User: The target is a bacterial DUF1905 domain-containing protein: MHDFKAEIEIIGINPFVFLPQDILESLFKTAGKNKGKIPVRLLIGGQDFEQTLIKYSGYWRLYLNASMRKLARKEVGDVIALKIAFDPNERVVPFHPKLRKALAQNKEANVGFGKLSPSLQNEISKYLSYLKTEESIERNIDKAIKYLRGEGKFLGRSLPEKSAKS

The starting design is an 86-residue minibinder: SEEEKRIKKLQKERDKLQDKIQELVQKAIEAKKEGNEELFKKYDKELEKALAEYFEFQRKHPEAFEEDGPYEIQFIGEHYSDFLNQ

This is the structural model for those sequences.
Amino acid sequence: MHDFKAEIEIIGINPFVFLPQDILESLFKTAGKNKGKIPVRLLIGGQDFEQTLIKYSGYWRLYLNASMRKLARKEVGDVIALKIAFDPNERVVPFHPKLRKALAQNKEANVGFGKLSPSLQNEISKYLSYLKTEESIERNIDKAIKYLRGEGKFLGRSLPEKSAKS
Amino acid sequence: SEEEKRIKKLQKERDKLQDKIQELVQKAIEAKKEGNEELFKKYDKELEKALAEYFEFQRKHPEAFEEDGPYEIQFIGEHYSDFLNQ
Repeated sequence: MHDFKAEIEIIGINPFVFLPQDILESLFKTAGKNKGKIPVRLLIGGQDFEQTLIKYSGYWRLYLNASMRKLARKEVGDVIALKIAFDPNERVVPFHPKLRKALAQNKEANVGFGKLSPSLQNEISKYLSYLKTEESIERNIDKAIKYLRGEGKFLGRSLPEKSAKS
Repeated sequence: SEEEKRIKKLQKERDKLQDKIQELVQKAIEAKKEGNEELFKKYDKELEKALAEYFEFQRKHPEAFEEDGPYEIQFIGEHYSDFLNQ
């Protein structure tokens, strides 16, 4: 793992650090790419974190969430010490637990869900994971169940949805 | 090229959607800090609609997402979740 210190900066509402150029180039070599998302593993205060290194407008930024900053006891403007390495492990979209429960309670919707491609199944779970309040989650699970029964649209899509390879 | 111009236009639209999501998260957080639950619920519902629009856009235009925008919605969502779980 590479060891470095950097000042915590902010873009919009997201705190981040820049990486030293030599560390960034080493990560590119290990990842075999310098485009798109580069999965990384961090050590901050002896604890492991998963993160994704991304590029925007010519700059690669390493975002630091609240758990990382609280553990380090550092905020925007502070210098943080951390270790970083490329993470070769596949990142998996978890099955949303409230969706799993709802499908178990509705056999017709569960059959409809099983007919979807794995990609679309993951898209539904991922979308639901971005909703953070109980009210928004419950409302969208209800909409998803109706969609999976053939009643209406979800994320601009009607059932069944299969795309030919582009 | 014409294809590059098309992708750039889509990336601008992507960025506008990301900006909207960030703004709605900021407004929801501010409303919650002020104890205005009605306004919080309003912004959270608007955020839900903006996220659905973003996912539909991403599905229809995957070529606009070969490089991410300034505010990857995963990190915006982590910020919101962190606040709500304080």

Where do they meet?

Model: The site spans the target's helical face around Y127, Y130 and R139, strands carrying I54 and Y63, and neighbouring loops. Nothing here is measured: every structure and effect on binding is a model's prediction. Each step makes substitutions in the template, the best binder so far.

User: After E48K+P70G, does the binder attach better?

Model: No, it is predicted to attach far less well, so the template stays. E48, on binder helix 2, forms salt bridges with target R139 and K143, which would probably repel a lysine. Glycine may also loosen the loop beside target Y56. The variant has no reliable pose, and the two effects cannot be separated.

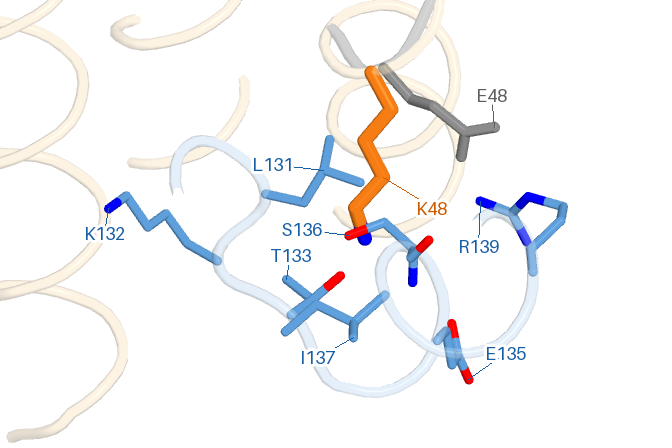
E48K, overlaid on the earlier pose near target L131, E135 and R139, with the old side chain gray, the new orange and target residues blue. Each close-up shows one of several predicted models, with close polar atoms joined by dashes; the description keeps to bonds found in a majority of the models.

User: Up, down or flat: binding after K45E?

Model: Flat, as predicted, and the template is unchanged. Either side chain on helix 2 only grazes target R139, perhaps too lightly for charge to matter.

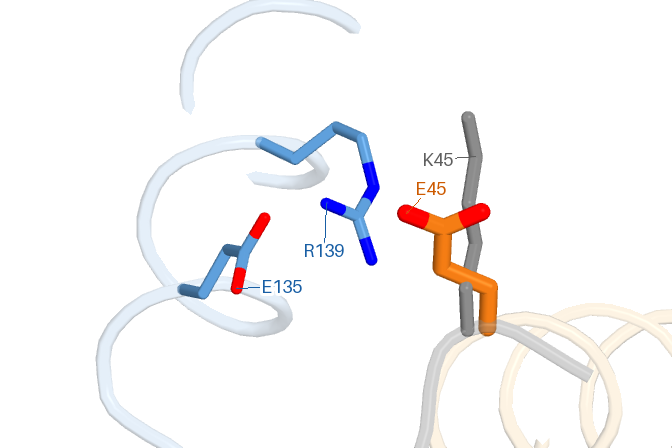
K45E beside target E135 and R139.

User: Would Q74P outcompete the template?

Model: Plausibly not; they are modelled as evenly matched, so Q74 stays. Proline, early in helix 3, rests against target Y130, which glutamine only brushes, but small gains and losses elsewhere may offset that.

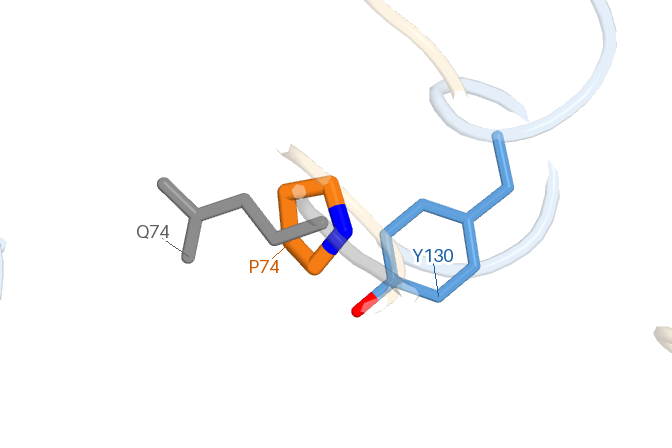
Q74P beside target Y130.

User: Is G77T going to bind worse?

Model: No, it is predicted to bind better, and becomes the template. Glycine in helix 3 scarcely reaches target K132, whereas threonine packs against target Y130. Its methyl group plausibly helps cover the aromatic ring.

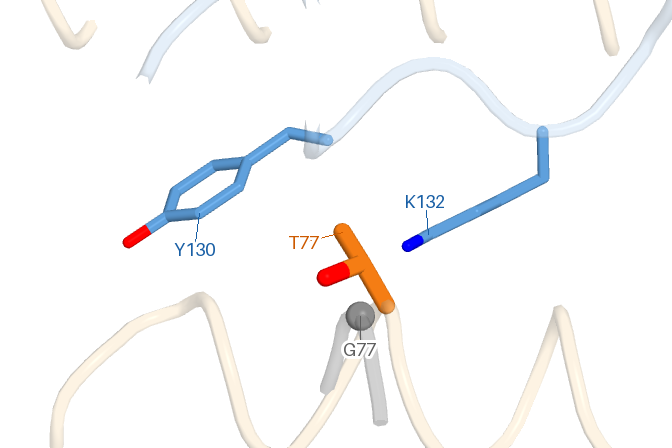
G77T with target Y130 and K132.

User: Does Q22A+Q58L improve attachment?

Model: No, predicted attachment weakens, and both are dropped. Q22, on helix 1, lies against target G12 and I13 and hydrogen-bonds to the I13 backbone; alanine keeps only a faint touch. On helix 2, Q58L loses marginal contact with target K37. Q22A looks the likelier cause, but is not isolated.

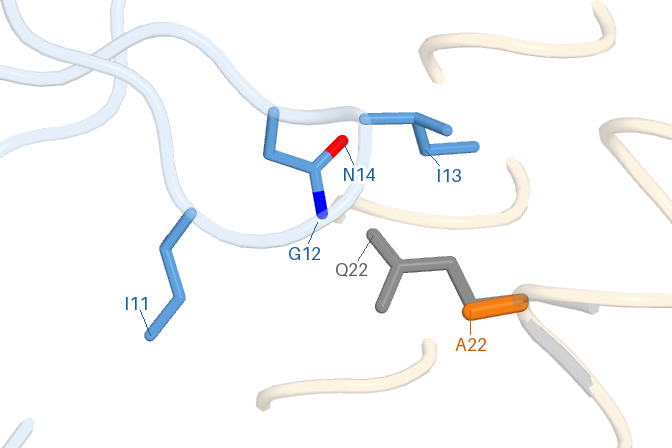
Q22A beside target G12, I13 and N14.

User: Which way does binding go with F40D?

Model: Sharply down in the prediction, so F40 stays. Its ring, on helix 2, covers target T133, while aspartate makes no lasting contact. A small, charged side chain probably cannot replace that hydrophobic cover.

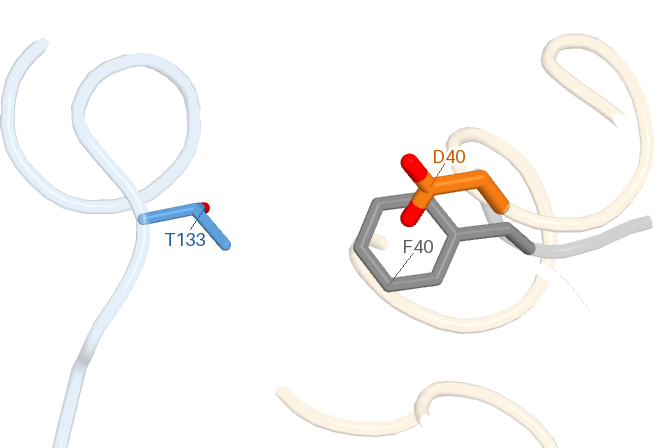
F40D beside target T133.

User: Would K49E+F75N beat the template?

Model: Yes, the prediction suggests so, and both carry forward. Neither residue at 49, on helix 2, steadily contacts the target. On helix 3, F75 packs against target N14 and Y63; asparagine keeps only Y63. Elsewhere, binder D68 gains contacts with target I54 and K55. The smaller residue may let that loop settle, but neither substitution can claim the credit.

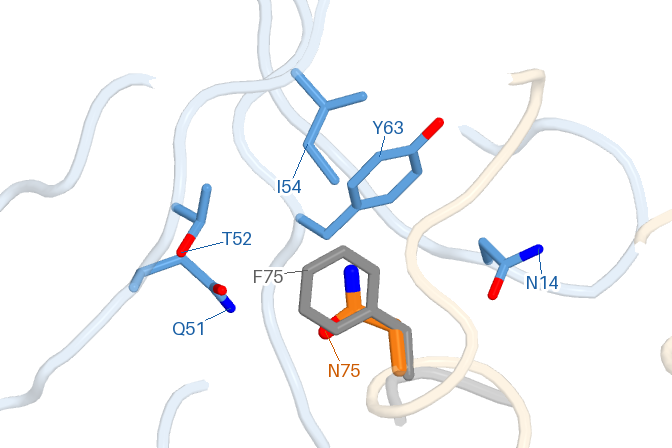
F75N among target N14, I54 and Y63.

User: Will E48D bind worse?

Model: No, about equally in the model, so E48 remains. The shorter acid loses target K143 and L131 but keeps the R139 salt bridge and N140 hydrogen bond, and adds contacts with target S136 and Y127. Retaining the negative charge may be what counts.

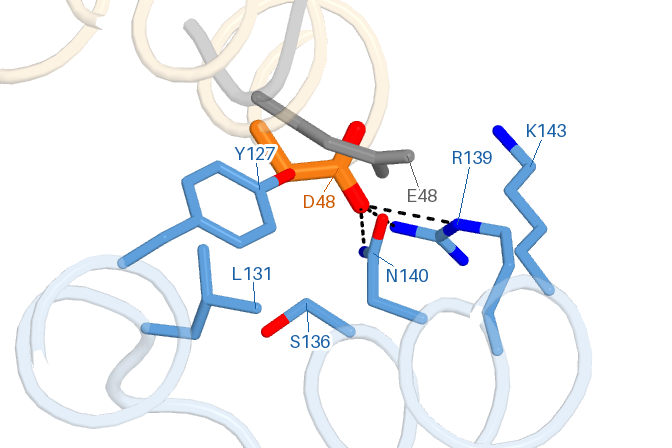
E48D with target R139, N140 and K143.

User: Does the binder hold on better after D44E+E66D?

Model: No, its predicted hold is much weaker, and neither is kept. On helix 2, E44 retains the hydrogen bond to target T133 but comes near target E135, a like charge. In the loop, D66 loses the backbone hydrogen bond E66 makes with target G36. Either change could be responsible.

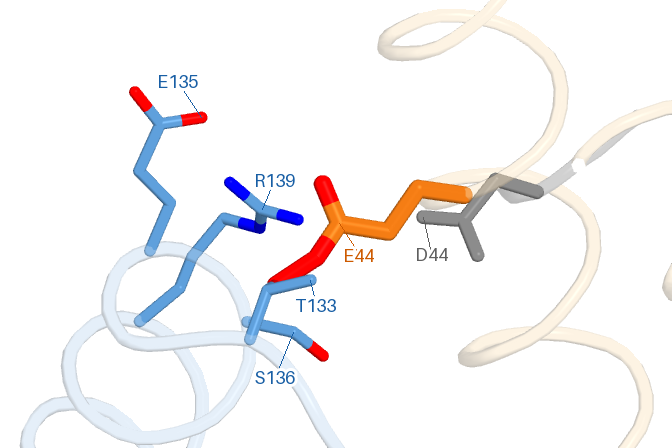
D44E near target T133, E135 and R139.

User: K41R+D68W: up, down or flat?

Model: Predicted flat, leaving the template as it is. On helix 2, arginine turns a glancing contact with target E135 into a salt bridge. In the loop, tryptophan keeps target K37, I54 and a hydrogen bond to the K55 backbone, but loses G36. The contacts do not explain why the extra bridge brings no net gain.

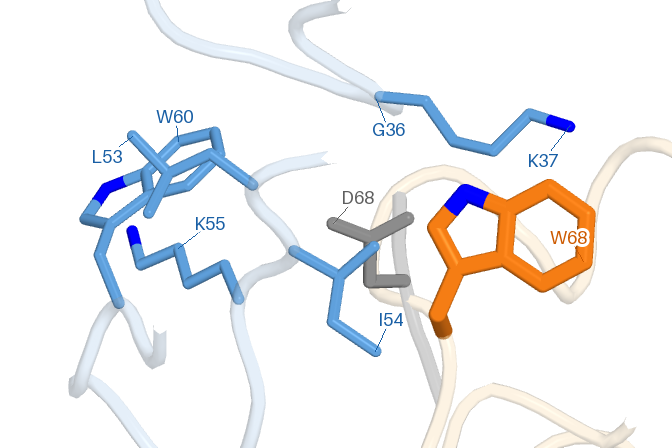
D68W among target K37, I54 and K55.

User: Could E78Q outcompete the template?

Model: Probably not; they look level in the model, and E78 stays. Glutamine loses this helix 3 position's hydrogen bond to target N65, suggesting that bond contributes little.

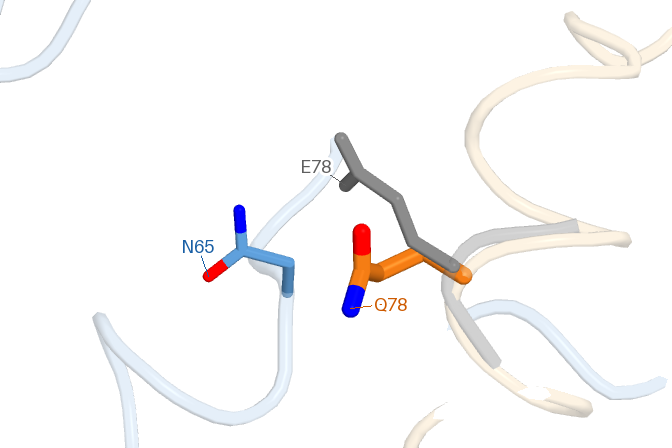
E78Q beside target N65.

User: Does K45Y bind worse?

Model: No, predicted binding is about equal, and it is not adopted. Lysine in this template and tyrosine both lie against target R139. Together with K45E, this suggests a tolerant position.

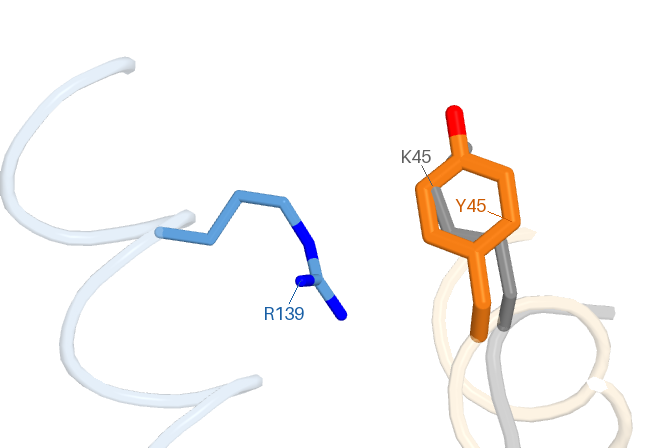
K45Y beside target R139.

User: Is attachment better with E48T+A52Y?

Model: No, it is predicted to be poorer, so the template stands. Threonine hydrogen-bonds to target S136 but gives up both salt bridges and the N140 bond. A turn along helix 2, tyrosine keeps alanine's contact with target Y127 and adds F154 and L155. Losing the acid may outweigh that, though the added bulk could itself hurt.

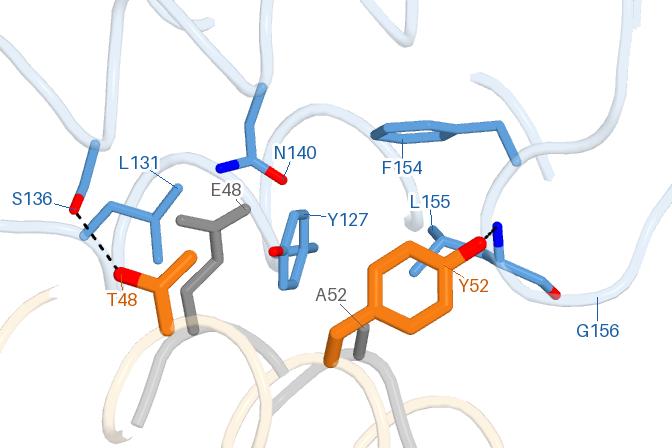
E48T+A52Y with target Y127, S136, N140 and L155.

User: Where does binding go after A52W+E78L?

Model: Down, by prediction, and both are discarded. Tryptophan reaches beyond target Y127 to K143, F154 and L155, but binder F55 and R59 lose target E123. Leucine loses the bond to target N65. Since E78Q loses that harmlessly, bulk at 52 is suspect, though never tested alone.

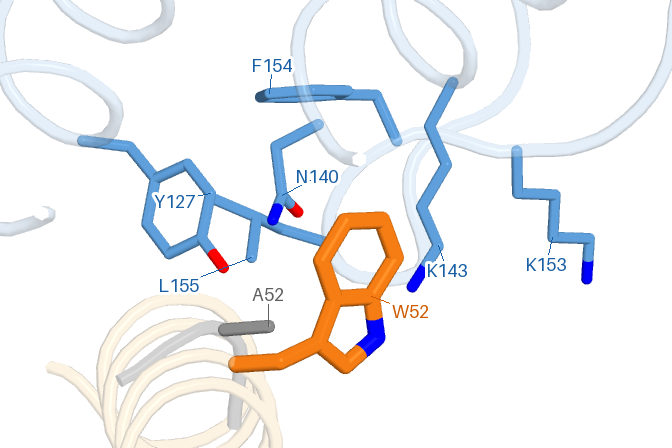
A52W among target Y127, K143, F154 and L155.

User: Would E72S+Q74P win against the template?

Model: Yes, it is expected to, and becomes the template. Loop residue E72 packs against target I54; serine instead meets target Y63 and hydrogen-bonds through its backbone to target N14. P74, like Q74 here, rests on target Y130. Nearby, binder E67 and D68 gain contacts with target K55 and K37, respectively. Q74P alone was neutral on an earlier template, which hints at serine or the combination.

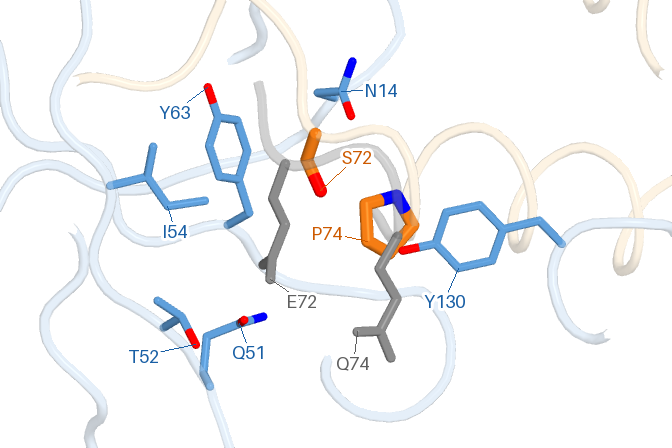
E72S+Q74P with target N14, I54, Y63 and Y130.

User: Which design is best overall, and what does this target want?

Model: The best carries K49E+E72S+Q74P+F75N+G77T and is predicted to bind far better than the start, with a confidently modelled interface: SEEEKRIKKLQKERDKLQDKIQELVQKAIEAKKEGNEELFKKYDKELEEALAEYFEFQRKHPEAFEEDGPYSIPNITEHYSDFLNQ

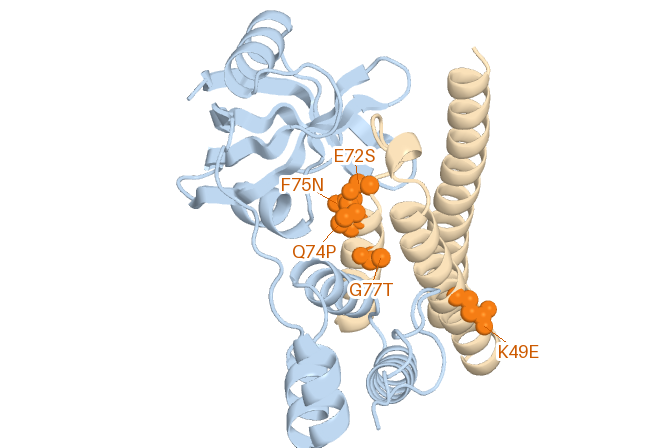
The final complex, with the target pale blue, the binder pale orange and changed side chains as orange spheres.

The predictions favor an acid at binder 48 facing target R139 and N140, a hydrophobic ring at 40 over target T133, and threonine over glycine at 77, joining binder L51, F55, I73 and P74 around target Y130. On evidence from paired substitutions, they also favor keeping Q22 against target I13, D44, E66 and a small residue at 52, with compact polar residues at 72 and 75. Position 45 tolerates variety, and 78 accepts glutamine.

They argue against aspartate at 40 and, less certainly, against removing or reversing the charge at 48, lengthening 44 toward target E135, or placing large aromatics at 52.